# Fitting a nanobody to a ubiquitinyl hydrolase surface

A site built from β-strands and loops poses a problem of both shape and chemistry. A binder must cover exposed nonpolar groups without crowding them, while leaving nearby polar groups with water or a hydrogen-bond partner. Here the site belonged to ubiquitinyl hydrolase 1 from Strongyloidea, possibly a single domain of it, and the binder was a 120-residue nanobody. None of these nanobodies was made or assayed, so every structure and binding effect is a prediction.

Target sequence: MVVWFDGRLPVERIRFENLSAVIVNVPTCNYIPLWKGRHWYTILRQETGRFFNLDSKLNQPEEITDIVQYCRNLLSRTQDANQLFLVGKGDPSSFLHPE

Starting nanobody: QVQLQESGGGLVQAGGSLRLSCAASGRTSGILVVAWFRQTPGKEREFVAAIQWSGDVTLYADSVKGRLTISRGNAKNTVSLQMNVLKPDDTAVYYCAAIAAYEYTASLYWGQGTQVTVSS

The predicted pose of the binder on its target:
């Protein structure tokens, strides 16, 4: 199941332990946001609970040690209009903590 | 839309090998990642391996490192999972999954699964 995360909500609402992946949409180039193509990449969660960035721009997977802070930083750059999509097993209601 | 079809499952003795294949069809241009998951009855699906569609980047579960290899297949739009030194604990249904993005949305697609049975 895949659900869009409303970036106006705190990232702490996300139950990262219930996700298989986070799909990210960002500007292609940080220096030319007005010109913007968009770049998609995937962060995968291993069975150990560790998250790895599989961005095509990387030569090898990069571990993300603090997924909460990473996503918070992405969403804090409101000019970039970064988007997160949550990917997981089972019911999408399990991807978020109750309101 | 993306359709996924797994093949290559079967019965094998412990220590043996199998090669699984996942064929993608439909709108494959948006695929970002193809991954393999496995599931035993009564348990949740477990991550096995992933490969980035357009590049060489791969990721493996710690439990399968050194024994399983994910790669792009020889046929167009295929992904392979080479499974070596198989153990009874590797017995599961293996699912191929694809994450694809188009314009402003992303989607997850699953295959039907292929059974791998490792006898002792």
């Amino acid at each position: 199941m895949v659900v869009w995360f409303d970036g106006r909500l705190p990232v702490e609402r996300i139950r990262f332990e219930n996700l298989s992946a986070v799909i990210v949409n960002v500007p292609t180039c940080n220096y030319i946001p007005l010109w913007k193509g968009r770049h998609w990449y995937t962060i995968l969660r291993q069975e150990t609970g560790r998250f790895f960035n599989l961005d095509s721009k990387l030569n090898q997977p990069e571990e993300i040690t603090d997924i909460v802070q990473y996503c918070r930083n992405l969403l804090s750059r409101t000019q970039d209009a970064n988007q997160l999509f949550l990917v997981g097993k089972g019911d999408p209601s399990s991807f978020l903590h109750p309101e | 839309q993306v359709q996924l079809q797994e093949s290559g499952g079967g019965l094998v003795q412990a220590g043996g090998s199998l090669r699984l294949s996942c064929a993608a069809s439909g709108r494959t241009s948006g695929i970002l990642v193809v991954a393999w998951f496995r599931q035993t009855p009564g348990k949740e699906r477990e991550f096995v391996a992933a490969i980035q569609w357009s590049g060489d980047v791969t990721l493996y579960a710690d439990s399968v490192k050194g024994r399983l290899t994910i790669s792009r297949g020889n046929a167009k739009n295929t992904v392979s999972l080479q499974m070596n030194v198989l153990k009874p604990d590797d017995t599961a249904v293996y699912y191929c999954a694809a994450i694809a993005a188009y314009e402003y949305t992303a989607s997850l697609y699953w295959g039907q699964g292929t059974q791998v049975t490792v006898s002792s």

Residues are numbered sequentially along each chain, not by an antibody scheme. Every swap was made in the binder, on the running best, which at first was the starting design.

## Trial 1: Val57→Gln

The predicted effect of Val57→Gln was negative. In CDR2, the second of the nanobody's three binding loops, valine had rested against target Leu54, Gln60 and Pro61. The variant could not be placed on the target with confidence. A long, polar side chain probably suited the leucine and proline less well than a compact hydrocarbon did.

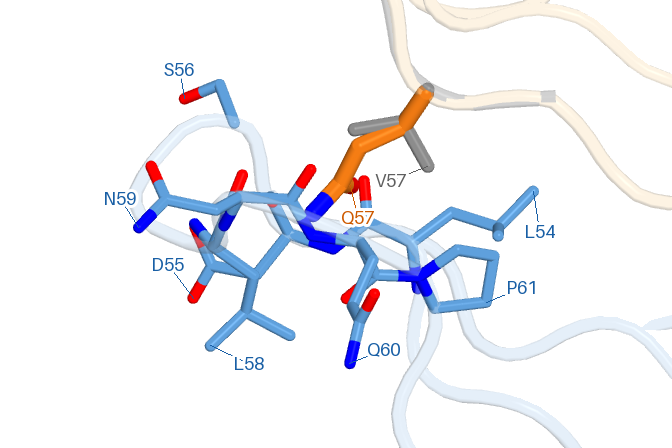
Val57→Gln overlaid on the earlier pose near target Leu54, Gln60 and Pro61, with the old side chain gray, the new one orange and target residues blue. The close-ups each come from a single predicted structure, whose polar contacts are dashed; only those that persist from model to model count as bonds in the text.

## Trial 2: Ala106→Tyr

Ala106→Tyr scored below the running best. The methyl group of this CDR3 alanine had lain against target Ile23 and Phe85, whereas tyrosine gave no reliable model of the complex. Aromatic rings often favor such neighbors, but this one may have lacked room.

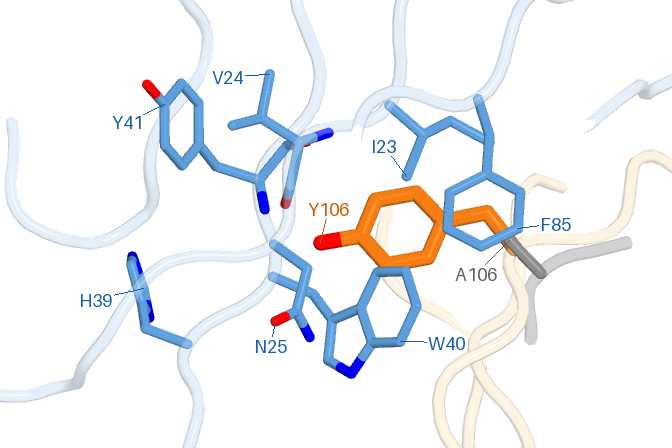
Ala106→Tyr superimposed on the earlier pose beside target Ile23, Trp40 and Phe85.

## Trial 3: Val57→Pro

With Val57→Pro, predicted binding was weaker. Valine's contacts with target Leu54, Gln60 and Pro61 gave way to an uncertain binding mode. Proline is nonpolar, but it restricts the backbone and removes an amide hydrogen. Taken with the glutamine result, this suggested that both valine's shape and its hydrophobicity mattered.

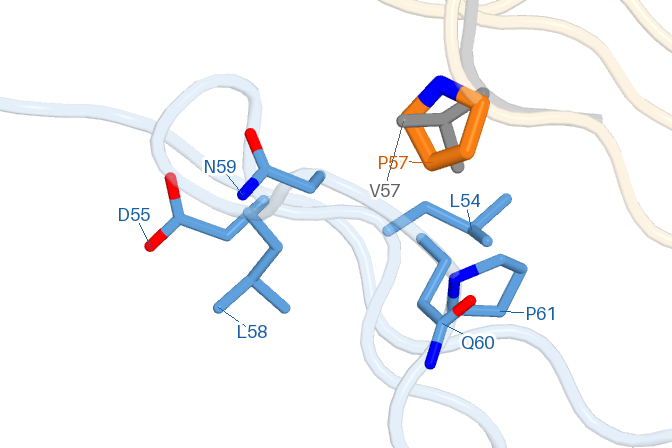
Val57→Pro laid over the earlier pose near target Leu54, Gln60 and Pro61.

## Trial 4: Leu59→Thr + Leu108→Met

Leu59→Thr + Leu108→Met made a poorer predicted binder. Leu59 in CDR2 had met target Leu44, Gln46 and Phe52, while Leu108 in CDR3 had only grazed target Met1, Val2 and Val87. The variant's position was unresolved. Shorter, more polar threonine may have covered its patch badly, although the two swaps could not be judged separately.

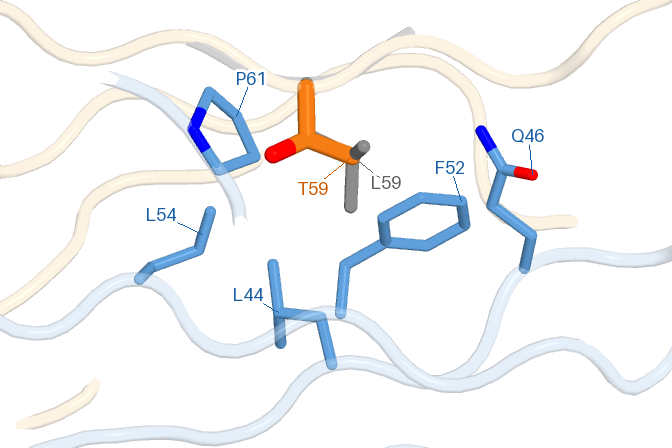
Leu59→Thr overlaid on the earlier pose among target Leu44, Gln46 and Phe52.

## Trial 5: Ile99→Phe

Ile99→Phe was expected to enhance affinity greatly. Isoleucine in CDR3 had reached only target Ile23, but the phenyl ring also contacted Ala21, Thr42, Leu44 and Val87. It apparently filled a largely hydrophobic space over the target's strands. In CDR1, binder Leu32 also gained contact with target Tyr41, and binder Val33 with target Leu54. This variant became the running best.

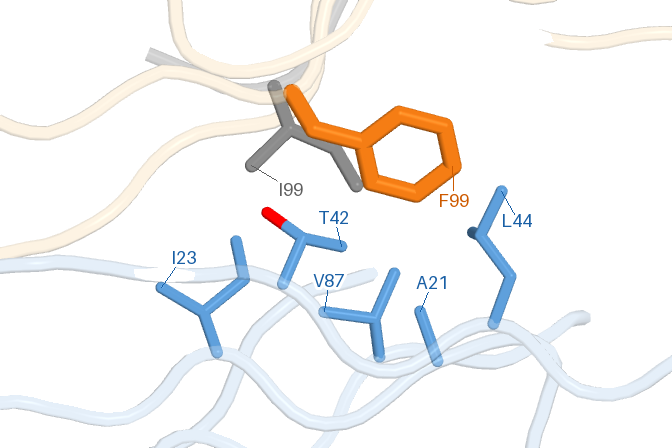
Ile99→Phe among target Ala21, Ile23, Thr42, Leu44 and Val87.

## Trial 6: Leu59→Ala

Leu59→Ala scored far below the running best. Leucine had by then been nestled among target Leu44, Phe52, Leu54 and Pro61, and without it no dependable pose emerged. A methyl group probably could not span this nonpolar patch. The result made threonine a plausible cause of the loss in trial 4, without clearing methionine.

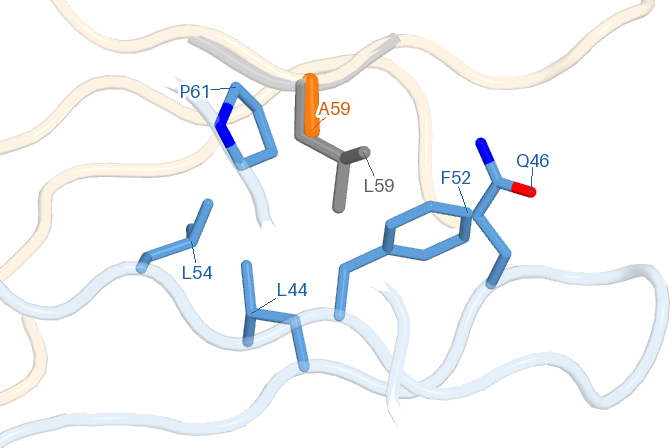
Leu59→Ala superimposed on the earlier pose near target Leu44, Phe52, Leu54 and Pro61.

## Trial 7: Gln52→Asn + Thr105→Glu

Predicted binding was stronger with Gln52→Asn + Thr105→Glu. In CDR2, the shorter asparagine kept glutamine's hydrogen bond to the backbone of target Leu54 but gave up contact with Ser56. Position 105 in CDR3 only brushed target Trp40 and Phe85, before and after. Binder Val57 newly reached target Leu58, so CDR2 may have settled more snugly. Neither swap could be credited alone, and both entered the running best.

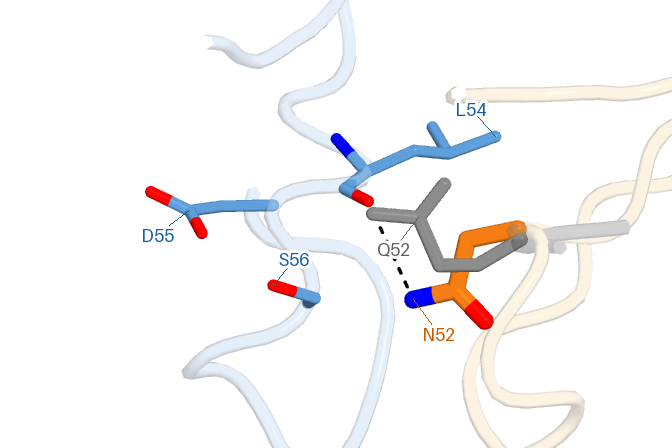
Gln52→Asn beside target Leu54, Asp55 and Ser56.

## Trial 8: Tyr104→Pro

Tyr104→Pro produced a better predicted binder and was carried forward. Both residues made only glancing contact with target Trp40 and Phe85. However, the neighboring binder Glu103 gained hydrogen bonds to target Asn25 and Trp40, and binder Leu59 picked up a contact with target Pro61. Proline may have held CDR3 in a shape that presented the glutamate's carboxylate to those donors.

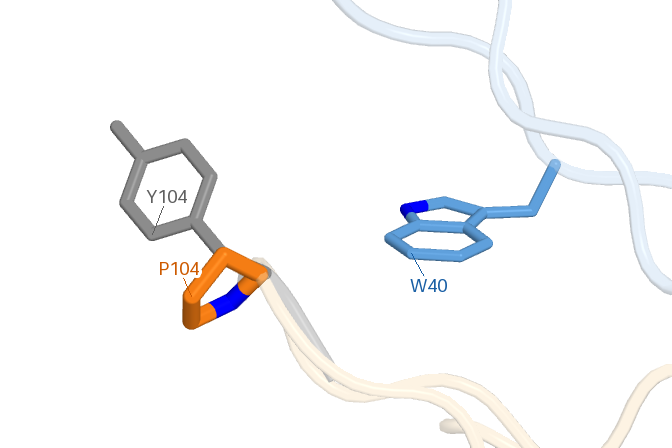
Tyr104→Pro near target Trp40.

## Trial 9: Ala101→Met

Ala101→Met was expected to reduce affinity sharply. This CDR3 alanine had sat against target Trp40, and the methionine variant had no well-defined placement. Methionine often pairs well with aromatic rings, so a lack of space was a likelier explanation than unsuitable chemistry.

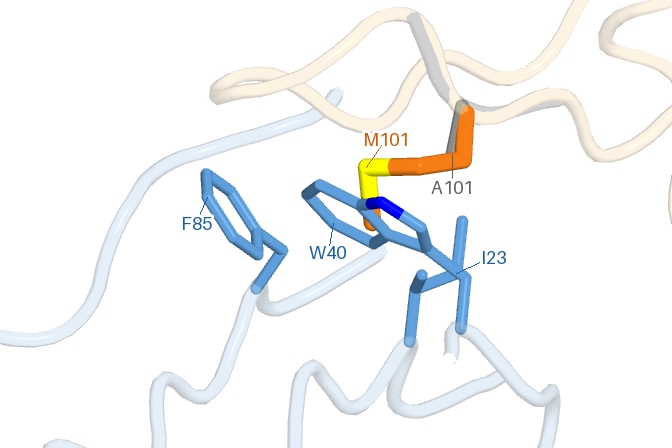
Ala101→Met laid over the earlier pose near target Ile23, Trp40 and Phe85.

## Trial 10: Phe99→Ile

For the reversal Phe99→Ile, the predicted effect was negative. Isoleucine retained target Ile23 but lost Ala21, Thr42, Leu44 and Val87, and binder Leu108 also lost its contact with Val87. The ring's broader coverage thus still appeared valuable after the intervening swaps, and Phe99 stayed.

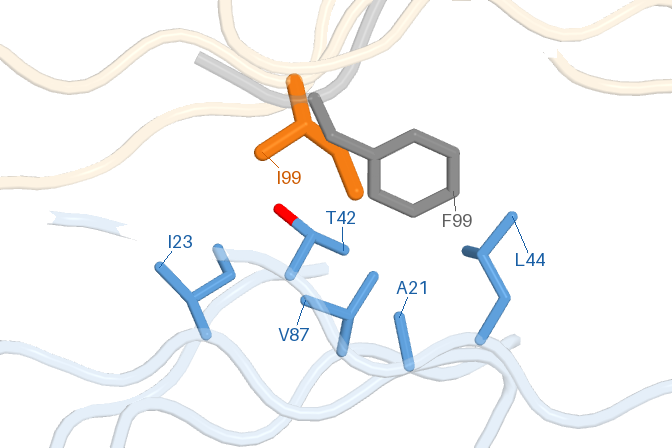
Phe99→Ile among target Ala21, Ile23, Thr42, Leu44 and Val87.

## Trial 11: Ala101→Asn

Ala101→Asn gave a much poorer predicted binder. Where alanine had touched target Trp40, asparagine left the arrangement of the complex in doubt. Like methionine, it added bulk, and its amide may also have lost water without finding a partner.

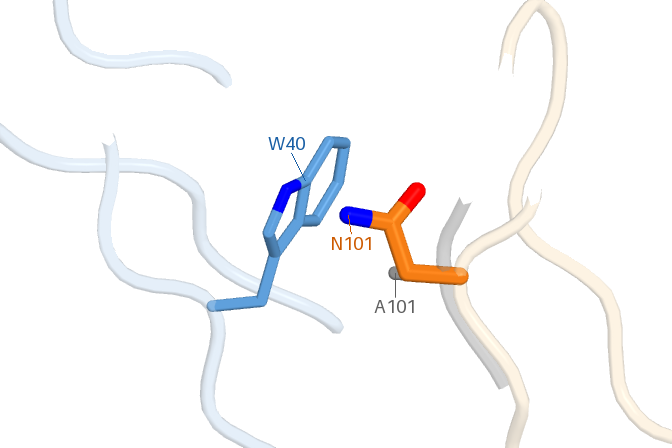
Ala101→Asn overlaid on the earlier pose beside target Trp40.

## Trial 12: Ser54→Thr

Ser54→Thr left predicted binding essentially unchanged. Either side chain at this CDR2 position merely skimmed target Ser56, so the added methyl group seemed to have little to bury or disturb. The running best kept serine.

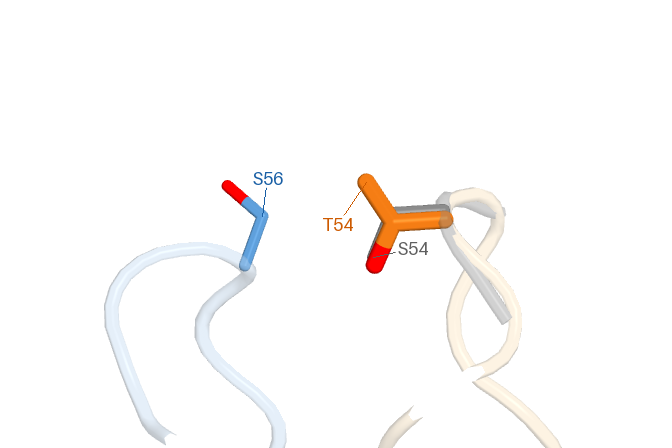
Ser54→Thr near target Ser56.

## Trial 13: Leu32→Thr

Predicted binding was much weaker after Leu32→Thr. The CDR1 leucine had leaned on target Trp40 and Tyr41, but the variant could not be reliably positioned. Threonine probably lacked the reach and nonpolar surface to engage these aromatic residues.

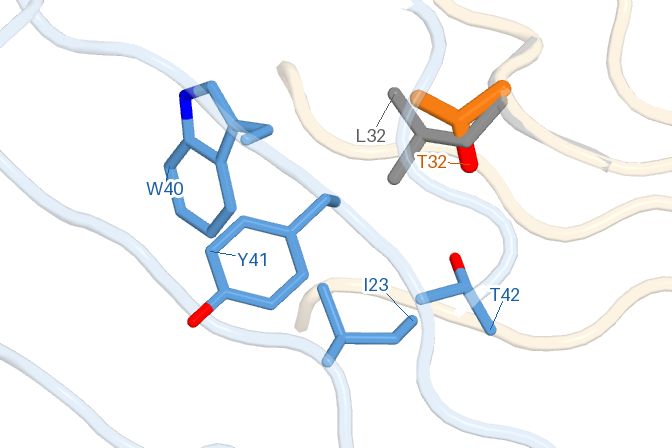
Leu32→Thr superimposed on the earlier pose near target Trp40 and Tyr41.

## Trial 14: Asn52→Tyr

Asn52→Tyr scored well below the running best. Asparagine had hydrogen-bonded to the backbone of target Leu54, as glutamine had before it, whereas tyrosine yielded no trustworthy complex. Its rigid ring may have crowded the target loop while holding the hydroxyl too far out to replace the amide.

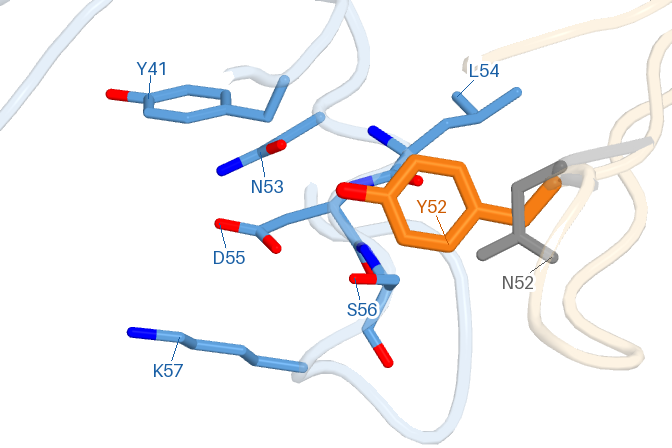
Asn52→Tyr laid over the earlier pose beside target Leu54, Asp55 and Ser56.

## Trial 15: Val33→Ala + Ser107→Arg

The predicted effect of Val33→Ala + Ser107→Arg was strongly negative. Val33 in CDR1 had contacted target Thr42 and Leu54, while Ser107 in CDR3 had lain at the fringe of target Val2 and Ile23. No clear binding mode remained. The cause could have been lost packing, a bulky charge near nonpolar residues, or both.

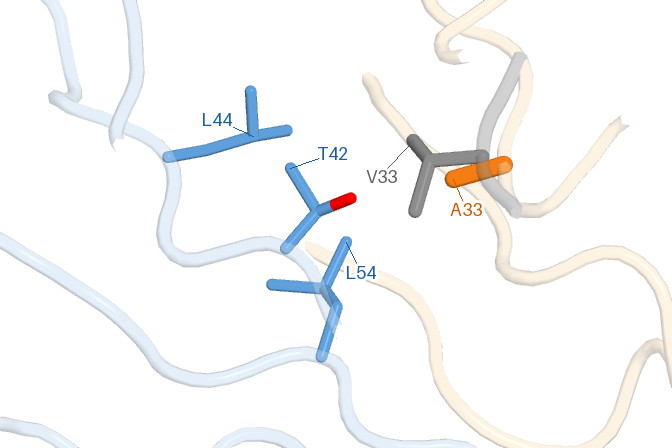
Val33→Ala overlaid on the earlier pose near target Thr42, Leu44 and Leu54.

## Trial 16: Ala101→Ser

Ala101→Ser was expected to reduce affinity markedly. Adding just a hydroxyl to the methyl group beside target Trp40 left the pose uncertain. Bulk alone hardly explained so large a loss. Together with methionine and asparagine, serine suggested that this position needed a side chain both small and nonpolar.

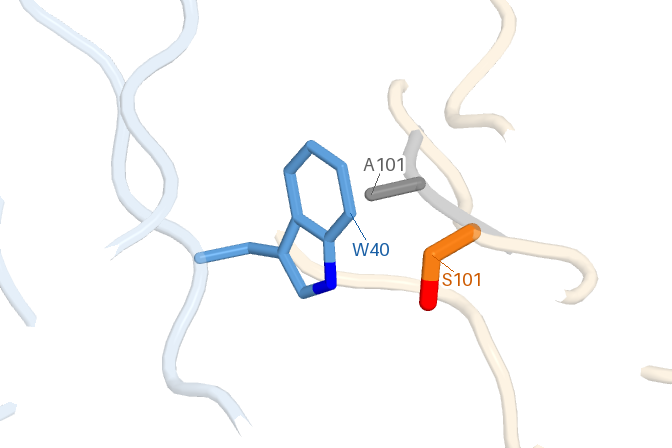
Ala101→Ser beside target Trp40.

## Trial 17: Leu32→Pro

Leu32→Pro made a far poorer predicted binder. Leucine's packing against target Trp40 and Tyr41 was replaced by no convincing fit. Like threonine, proline probably fell short of these residues, and it may also have distorted CDR1.

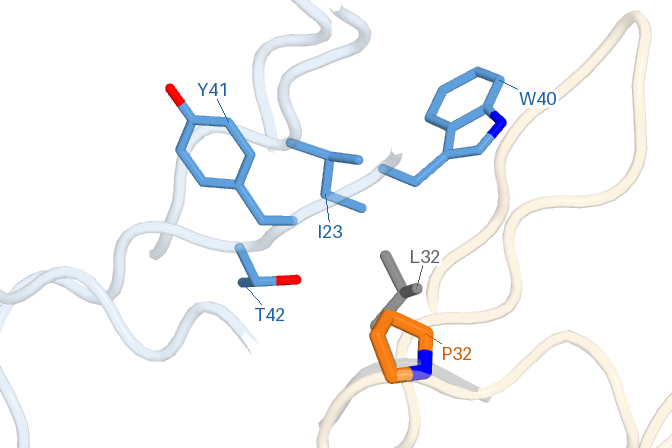
Leu32→Pro superimposed on the earlier pose near target Trp40 and Tyr41.

## The resulting design

The best design overall came from trial 8 and carried Gln52→Asn + Ile99→Phe + Tyr104→Pro + Thr105→Glu. It scored far above the starting nanobody, and its interface was modelled with confidence.

Final nanobody: QVQLQESGGGLVQAGGSLRLSCAASGRTSGILVVAWFRQTPGKEREFVAAINWSGDVTLYADSVKGRLTISRGNAKNTVSLQMNVLKPDDTAVYYCAAFAAYEPEASLYWGQGTQVTVSS

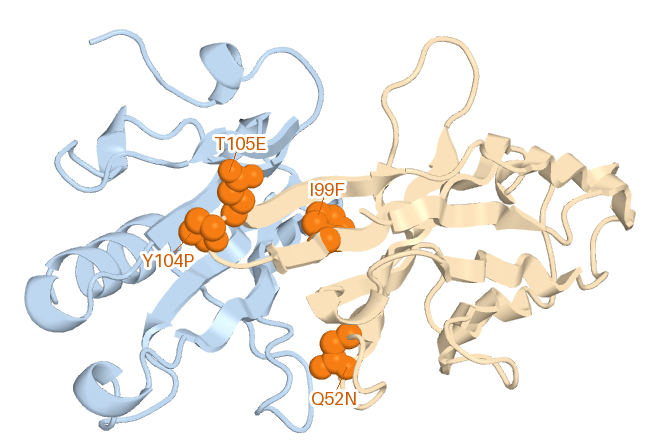
The final complex, with the target pale blue, the binder pale orange and the side chains that differ from the start as orange spheres.

## What the predictions favor at this site

The predictions favored nonpolar side chains matched to the available space. Binder position 99 preferred phenylalanine over the target's Ala21, Ile23, Thr42, Leu44 and Val87. Leucine suited position 59, against target Leu44, Phe52, Leu54 and Pro61, and position 32, against target Trp40 and Tyr41. Valine suited position 57, on the target loop from Leu54 to Pro61. Binder Val33 also contacted the target, though it was never varied alone. Alanine was favored at position 101, by target Trp40, and at 106, by target Ile23 and Phe85.

Polar contacts complemented this packing. An amide at binder position 52 bonded to the target's Leu54 backbone, and Glu103 reached target Asn25 and Trp40 once Pro104 was beside it. Framework residues Tyr60 and Asp62 formed backbone hydrogen bonds with target Gln46 and Glu47, although Asp62 also placed a like charge near Glu47. Neither framework residue was varied.

The changes to avoid, on these predictions, were shortening Leu32 or Leu59, putting glutamine or proline at 57, adding bulk or polarity at 101, and placing tyrosine at 52 or 106.